Scientist: How does a binder grip a surface where arginines and a lysine lie among exposed hydrophobic side chains? That is the problem posed by this winged helix-turn-helix domain-containing protein from Streptosporangiaceae.

The target is: MIKFDPEPERPVWIQVMEIIRGRIQDGTYPPRAKIPSLTRIAQEFEVGLNTARHVVDDLAEQGLVRPVRSMGTFVVPVEDRPSPS

The starting minibinder is: SLLEEIEKGNISNKQLMEALEEIVKLAKKESPSYEKTIDRYIKNIKRYVDNAPYEENNPYAGKSFEALLELEKIARKGTSVGKKLKKFLDHLYQ

The predicted pose of the binder on its target:
């Protein structure tokens, strides 16, 4: 696994969000699959749980994932995602 | 009712799954054409919950999420079942 090495001039949580979004877009996390838990995201990127939650909440606001209480966070199917169509 | 208790918050995962079973019973009475389909979706969700839902490699994760997405489609209908499904799903997606 390649270690996360954030750019110093950009907020860390944005960079983590962009990486996970890229994994969703390139199929590393395929549609309808579960993404890693908040704990695993925090461990991979060496961030706090609050930062990992902020990332997941932002991805959900973008319509890319759905956090489901007690079941995990799932990748939204391509046809159900918002723009760019 | 259990759906009203869900809206109040702080209910157990067991109670959430029981709410789905209540919705299936209502669908059987009001929309029999959906009964078998909703029952199949509930079984897929239950398999996921019963088989270590926190594991990222759970083979039922995709089917359980597909079931939730299909329930969303039913929830968009203006039926009594649809309105109850929408309230349930809104709680799950908080």
């Amino acid at each position: 696994m390649i270690k996360f090495d954030p750019e110093p001039e950009r907020p860390v949580w944005i960079q983590v969000m962009e990486i996970i979004r890229g994994r969703i877009q390139d199929g590393t996390y395929p549609p309808r699959a579960k993404i890693p838990s908040l704990t695993r995201i925090a461990q991979e990127f060496e961030v706090g749980l609050n930062t990992a939650r902020h990332v997941v909440d932002d991805l959900a606001e973008q319509g890319l994932v759905r956090p489901v209480r007690s079941m995990g966070t799932f990748v939204v199917p391509v046809e159900d995602r918002p723009s760019p169509s | 009712s259990l759906l009203e208790e869900i809206e109040k918050g702080n209910i157990s995962n067991k109670q959430l799954m029981e709410a789905l079973e209540e919705i299936v019973k209502l669908a059987k009475k009001e929309s029999p054409s959906y009964e078998k389909t909703i029952d199949r979706y509930i079984k897929n969700i239950k398999r996921y919950v019963d088989n270590a839902p926190y594991e990222e490699n759970n083979p039922y994760a995709g089917k359980s999420f597909e079931a939730l997405l299909e329930l969303e489609k039913i929830a968009r209908k203006g039926t009594s079942v649809g309105k109850k499904l929408k309230k349930f799903l809104d709680h799950l997606y908080q």

Colleague: It has to cover greasy patches while accommodating the charges beside them. Every structure and outcome here comes from computer prediction, with nothing measured in a lab.

Scientist: Binder Glu72, in helix 4, forms a salt bridge with target Arg66. Could Glu72Pro weaken the interaction?

Colleague: Unlikely; predicted binding stays similar. Proline makes no lasting contact, but binder Lys73 pairs with target Asp80, perhaps compensating. The starting design remains the current lead.

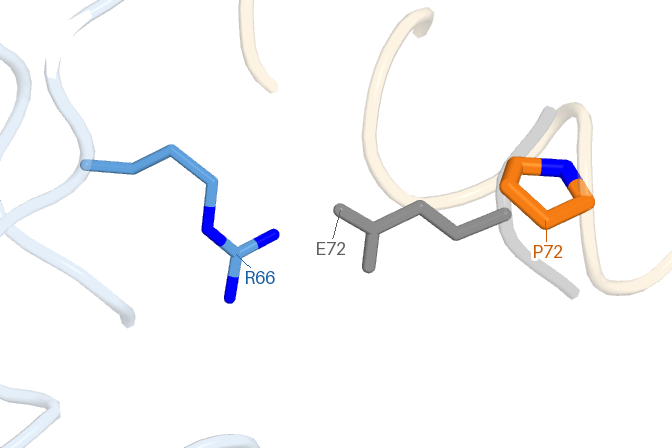
Glu72Pro near target Arg66, with the old side chain gray, the new one orange and target residues blue. The close-ups each come from a single predicted structure, whose polar contacts are dashed; the text follows the consensus of the predictions, so the two can differ.

Scientist: Binder Ile11, in a loop, grazes target Arg69. Leu92, in helix 5, rests on target Val68 and hydrogen-bonds to Arg69, backbone to backbone. Would Ile11Leu with Leu92Phe hurt binding?

Colleague: Yes, it's predicted to hurt, and no reliable pose emerges. Phenylalanine may crowd that backbone pairing, though either replacement could be responsible.

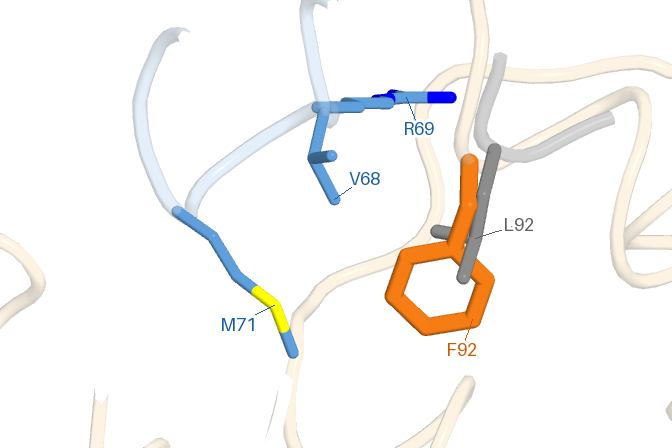
Leu92Phe with target Val68, Arg69 and Met71.

Scientist: In a binder loop, Pro53's backbone hydrogen-bonds to target Lys34, and Glu56 pairs with target Arg40. Is the Pro53Tyr and Glu56Pro variant an improvement over the current lead?

Colleague: No, it's a predicted step backward, with the binder's placement uncertain. Moving a proline could reshape the loop, and an acid is lost too; I can't separate those effects.

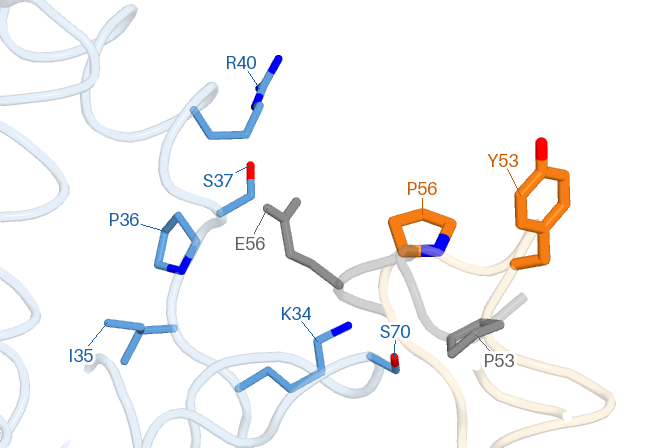
Pro53Tyr and Glu56Pro near target Lys34, Ser37 and Arg40.

Scientist: Back to binder Glu72 and its bridge to target Arg66. Could Glu72Tyr weaken the interaction?

Colleague: Yes, it likely weakens it, and the model finds no convincing arrangement. Since proline is tolerated, I suspect tyrosine's bulk more than the missing charge.

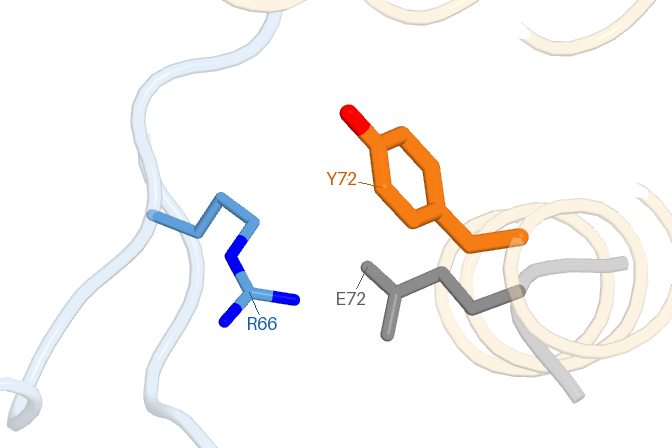
Glu72Tyr beside target Arg66.

Scientist: Binder Tyr54, in the loop, only brushes target Lys34. Would Tyr54Glu hurt how the binder sticks?

Colleague: No, it should help a great deal, and this becomes the current lead. Glutamate forms a salt bridge with Lys34 and lies against target Ser37, Ser70, Met71 and Gly72. Binder Leu16 and Leu20 now reach Met71 as Tyr48 leaves it, while Val49 meets target Arg69 and Pro53 loses its hydrogen bond. The charge pair plausibly anchors a better-seated interface.

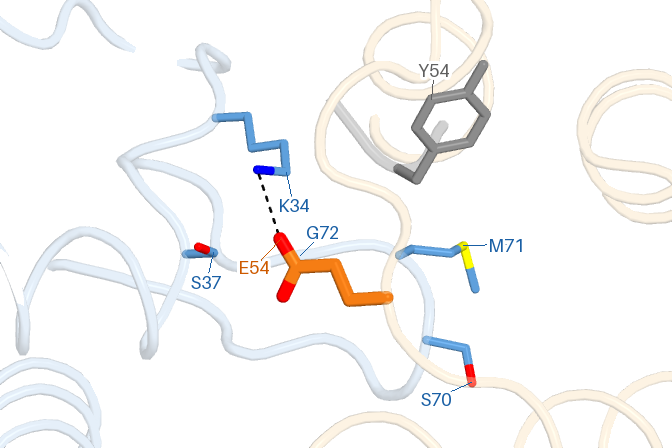
Tyr54Glu with target Lys34, Ser37, Ser70, Met71 and Gly72, the old binder overlaid on the new pose.

Scientist: Binder Val49, in helix 3, sits against target Arg69 and Ser70, its backbone hydrogen-bonding to the serine. Does Val49Arg improve on the current lead?

Colleague: No, it's a large step backward in the prediction. Arginine finds no stable partner and the binder shifts. Binder Asp50 loses its salt bridge with Arg69, and Leu16 and Leu20 leave target Met71. Despite some new contacts elsewhere, a long cation probably suits Arg69's neighborhood poorly.

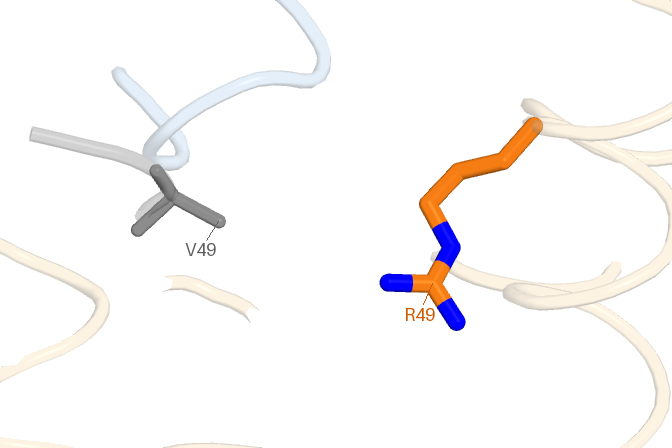
Val49Arg, with the old binder overlaid on the new pose.

Scientist: Binder Phe65, in helix 4, nestles against target Arg32, Arg66 and Phe74. Could Phe65Gly weaken the interaction?

Colleague: Yes, it likely weakens it greatly. Glycine scarcely reaches Phe74, and binder Glu66 loses its salt bridge with Arg32. Removing the ring presumably leaves a hollow, and glycine may also loosen the helix.

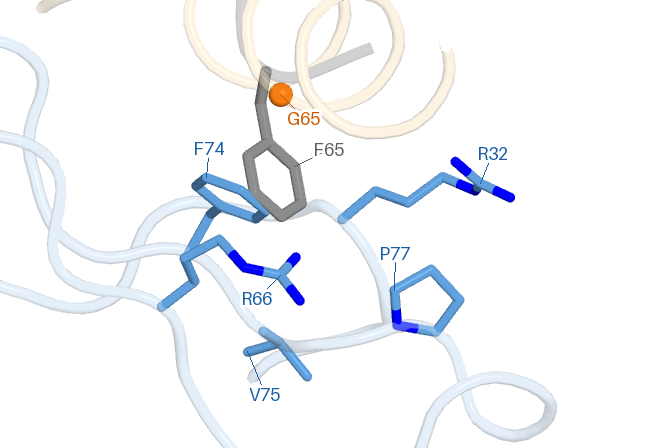
Phe65Gly with target Arg32, Arg66 and Phe74.

Scientist: Binder Glu56 now hydrogen-bonds to target Ser37 besides leaning on and pairing with Arg40. The binder's terminal Gln94 touches target Arg69. Would Glu56Gly with Gln94Glu hurt?

Colleague: Yes, it's predicted to hurt badly. Glu94 gains a salt bridge with Arg69, but Gly56 holds nothing, binder Glu54 loses its bridge to target Lys34, and binder Ala52 its hydrogen bond to target Ser70. A loosened loop could explain this, though neither replacement appears alone.

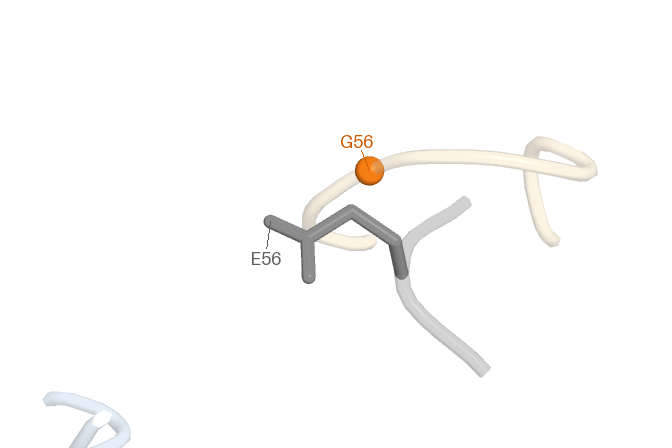
Glu56Gly, with the old binder overlaid on the new pose.

Scientist: In binder helix 4, Gly62 just skims target Phe74, and Ala67 makes no regular contact. Is Gly62Met with Ala67Arg an improvement?

Colleague: Yes, a predicted improvement, and both carry forward in the current lead. Methionine lies across target Arg32 and Ala33, while Arg67 stays clear of the target. A few contacts disappear, including binder Glu66's salt bridge with Arg32. Methionine's added coverage is a plausible cause, but the pair shares the credit.

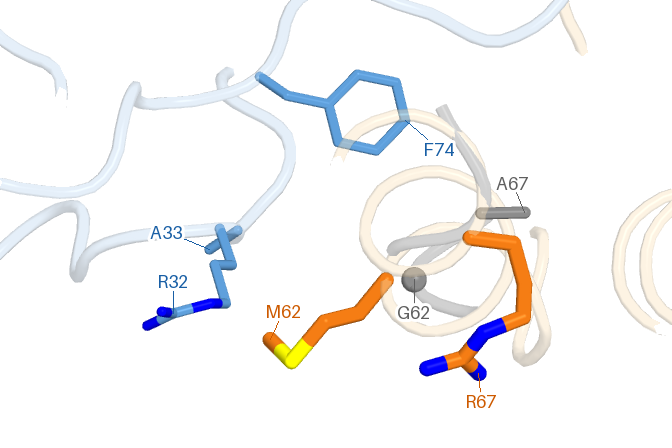
Gly62Met and Ala67Arg with target Arg32, Ala33 and Phe74.

Scientist: Binder Phe65 still touches target Arg32, Arg66 and Phe74. Could Phe65Ile weaken the interaction?

Colleague: Yes, predicted binding falls sharply. Isoleucine keeps Arg32 and Phe74 but misses Arg66, and binder Met62 slips off target Ala33, although Glu66 regains its bridge. Taken with glycine, this suggests the spot needs a broad aromatic face, which can lie against arginines as well as another ring.

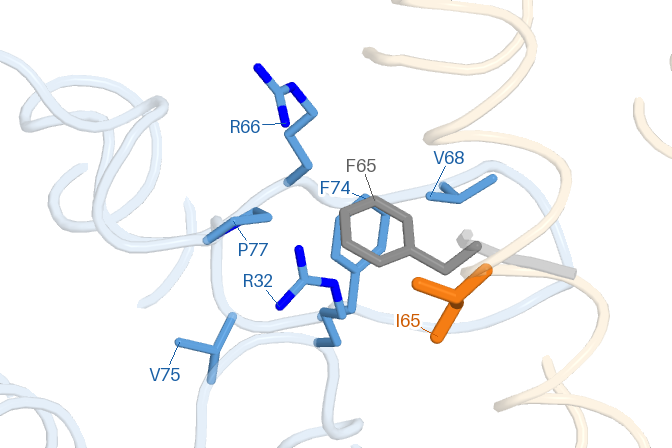
Phe65Ile with target Arg32, Arg66 and Phe74.

Scientist: Next along the helix, binder Glu66 rests against target Arg32. Would Glu66Arg hurt?

Colleague: Yes, it's expected to hurt considerably. The arginine makes no steady contact, and binder Val49, Ala52 and Glu56 lose contacts farther away. Repulsion from Arg32 is a reasonable inference, so the acid may matter even without a persistent salt bridge.

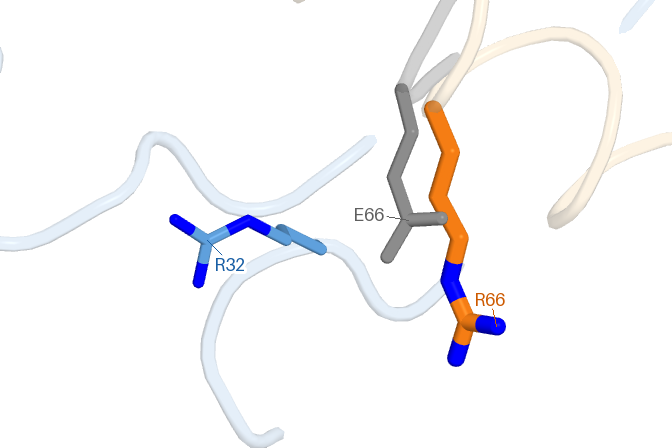
Glu66Arg near target Arg32.

Scientist: Binder Leu69, also in helix 4, touches target Pro77. Is Leu69Ile an improvement?

Colleague: No, it's predicted to be on par, so leucine stays. Isoleucine keeps the Pro77 contact, and binder Glu54 and Glu56 add contacts with target Ser37. A similarly sized hydrophobe apparently does the same job.

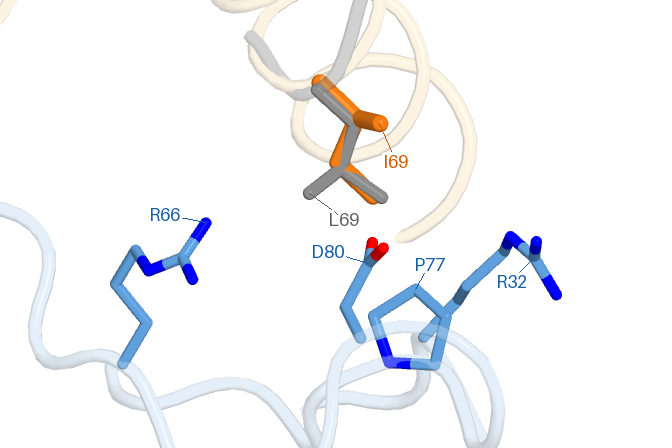
Leu69Ile with target Arg32, Arg66, Pro77 and Asp80.

Scientist: Binder Ala61, in the same helix, sits against target Phe74. Could Ala61Ile weaken the interaction?

Colleague: Yes, it likely weakens it substantially. Isoleucine touches target Met71 as well as Phe74, and binder Phe65 reaches target Val68, but Met62 loses target Ala33. The larger side chain may act as a wedge where the surfaces already fit closely.

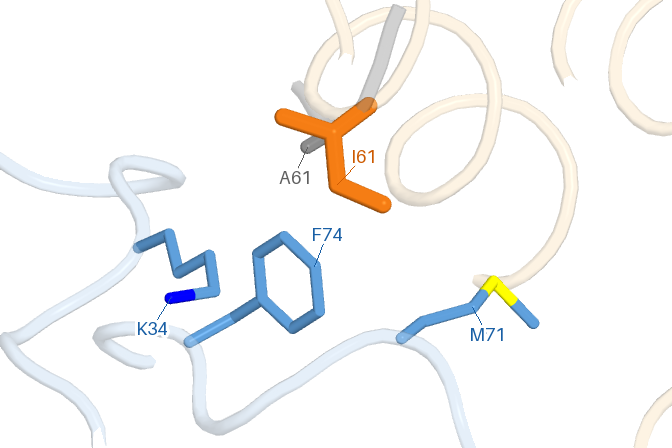
Ala61Ile with target Lys34, Met71 and Phe74.

Scientist: With binder Ala61 on target Phe74, and binder Met62 on target Arg32 and Ala33, would Ala61Leu plus Met62Leu hurt?

Colleague: Yes, the predicted loss is large. Leu61 touches target Lys34, Met71 and Phe74, while Leu62 keeps only Arg32. Binder Val49, Glu54 and Glu56 each drop a contact, though Glu54 gains another. Crowding at position 61 would fit the isoleucine result, but losing methionine may contribute.

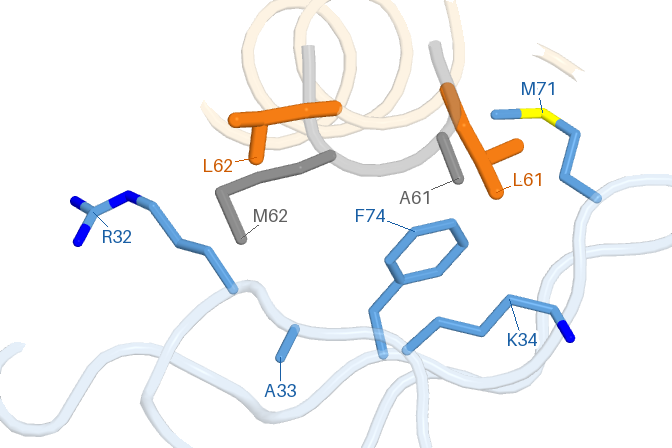
Ala61Leu and Met62Leu with target Arg32, Ala33, Lys34, Met71 and Phe74.

Scientist: Returning to binder Leu69 on target Pro77, does Leu69Phe improve on the current lead?

Colleague: No, it's a step backward in predicted binding. The ring touches Pro77 and target Asp80, and the same Ser37 contacts appear as with isoleucine. These contacts don't explain the loss; perhaps the ring is too bulky beside the acid.

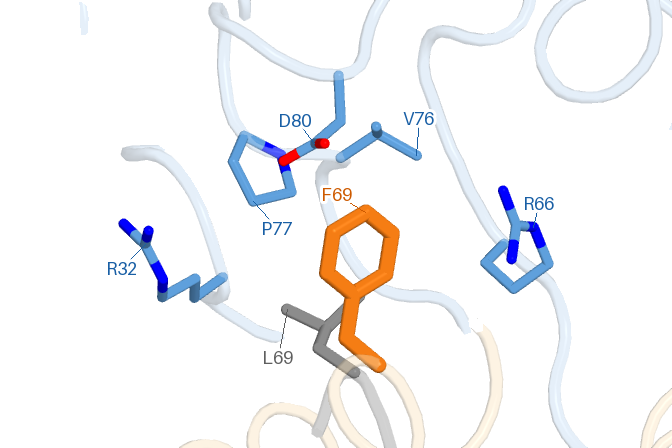
Leu69Phe with target Pro77 and Asp80.

Scientist: Binder His91, in helix 5, hydrogen-bonds to target Arg69. Could His91Tyr weaken the interaction?

Colleague: Unlikely; it should strengthen it, and this becomes the current lead. Tyrosine lies against Arg69, perhaps offering the arginine a better surface than histidine does. Binder Ala61 gains target Lys34, and Glu54 leaves target Met71. The extra Ser37 contacts appear again, but they also accompany variants that bring no gain.

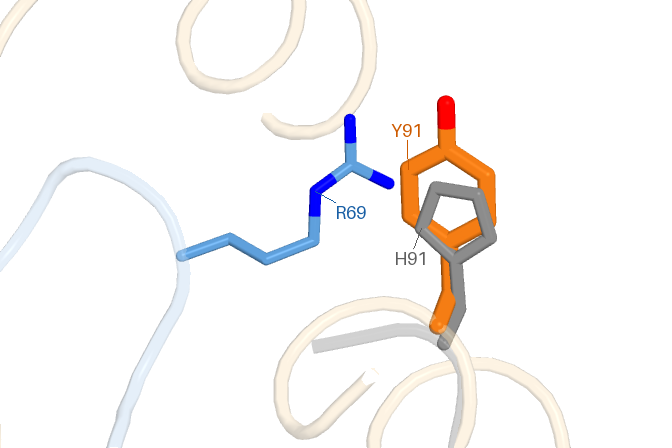
His91Tyr with target Arg69.

Scientist: Binder Glu66 touches target Arg32, and binder Leu69 touches target Pro77. Would Glu66Leu with Leu69Thr hurt?

Colleague: Yes, it's predicted to hurt severely, leaving no trustworthy pose. The variant removes an acid near Arg32 and puts a smaller, more polar residue by Pro77. Either could be costly.

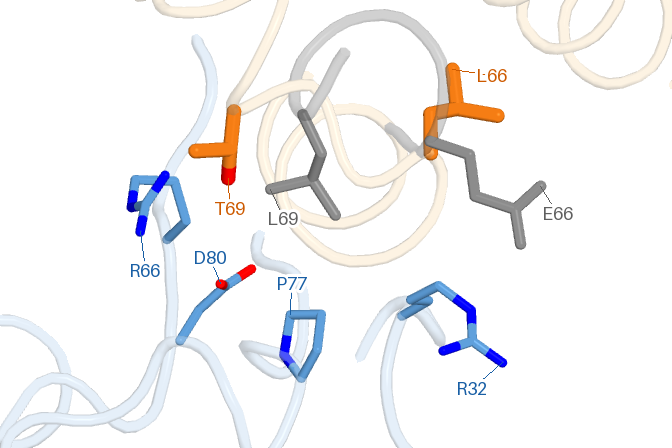
Glu66Leu and Leu69Thr with target Arg32, Arg66, Pro77 and Asp80, the variant overlaid on the earlier design's pose.

Scientist: Which design comes out best overall?

Colleague: The one carrying Tyr54Glu, Gly62Met, Ala67Arg and His91Tyr. Its interface is confidently modelled, and it is predicted to bind far better than the start.

Its sequence is: SLLEEIEKGNISNKQLMEALEEIVKLAKKESPSYEKTIDRYIKNIKRYVDNAPEEENNPYAMKSFERLLELEKIARKGTSVGKKLKKFLDYLYQ

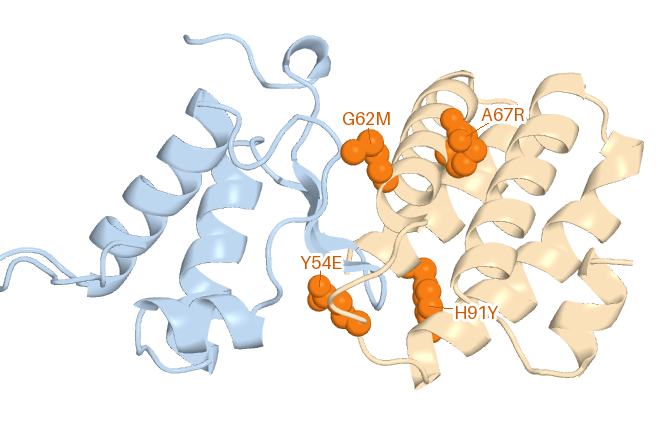
The final complex, with the target pale blue, the binder pale orange and side chains that differ from the start as orange spheres.

Scientist: So what does this target want from a binder?

Colleague: The predictions favor acids facing its positive charges: binder Glu54 at target Lys34, Glu56 by Ser37 and Arg40, Asp50 at Arg69 and Glu66 near Arg32. Binder Glu72 pairs with target Arg66 but appears more dispensable.

They also favor closely fitted packing. Binder helix 4 supplies aromatic Phe65 among target Arg32, Arg66 and Phe74, small Ala61 against Phe74, and leucine or isoleucine at 69 on target Pro77. Binder Met62, introduced together with Arg67, covers target Arg32 and Ala33. Around target Arg69, the preferred arrangement has binder Val49, aromatic Tyr91 and a backbone hydrogen bond from Leu92.

On the binder, the predictions argue against arginine at 49 or 66, shrinking Phe65, enlarging Ala61, large rings at 69 or 72, and probably glycine or proline at 56. Extra contacts alone are a poor guide, since a bulkier side chain can touch more of this target and still lower predicted binding.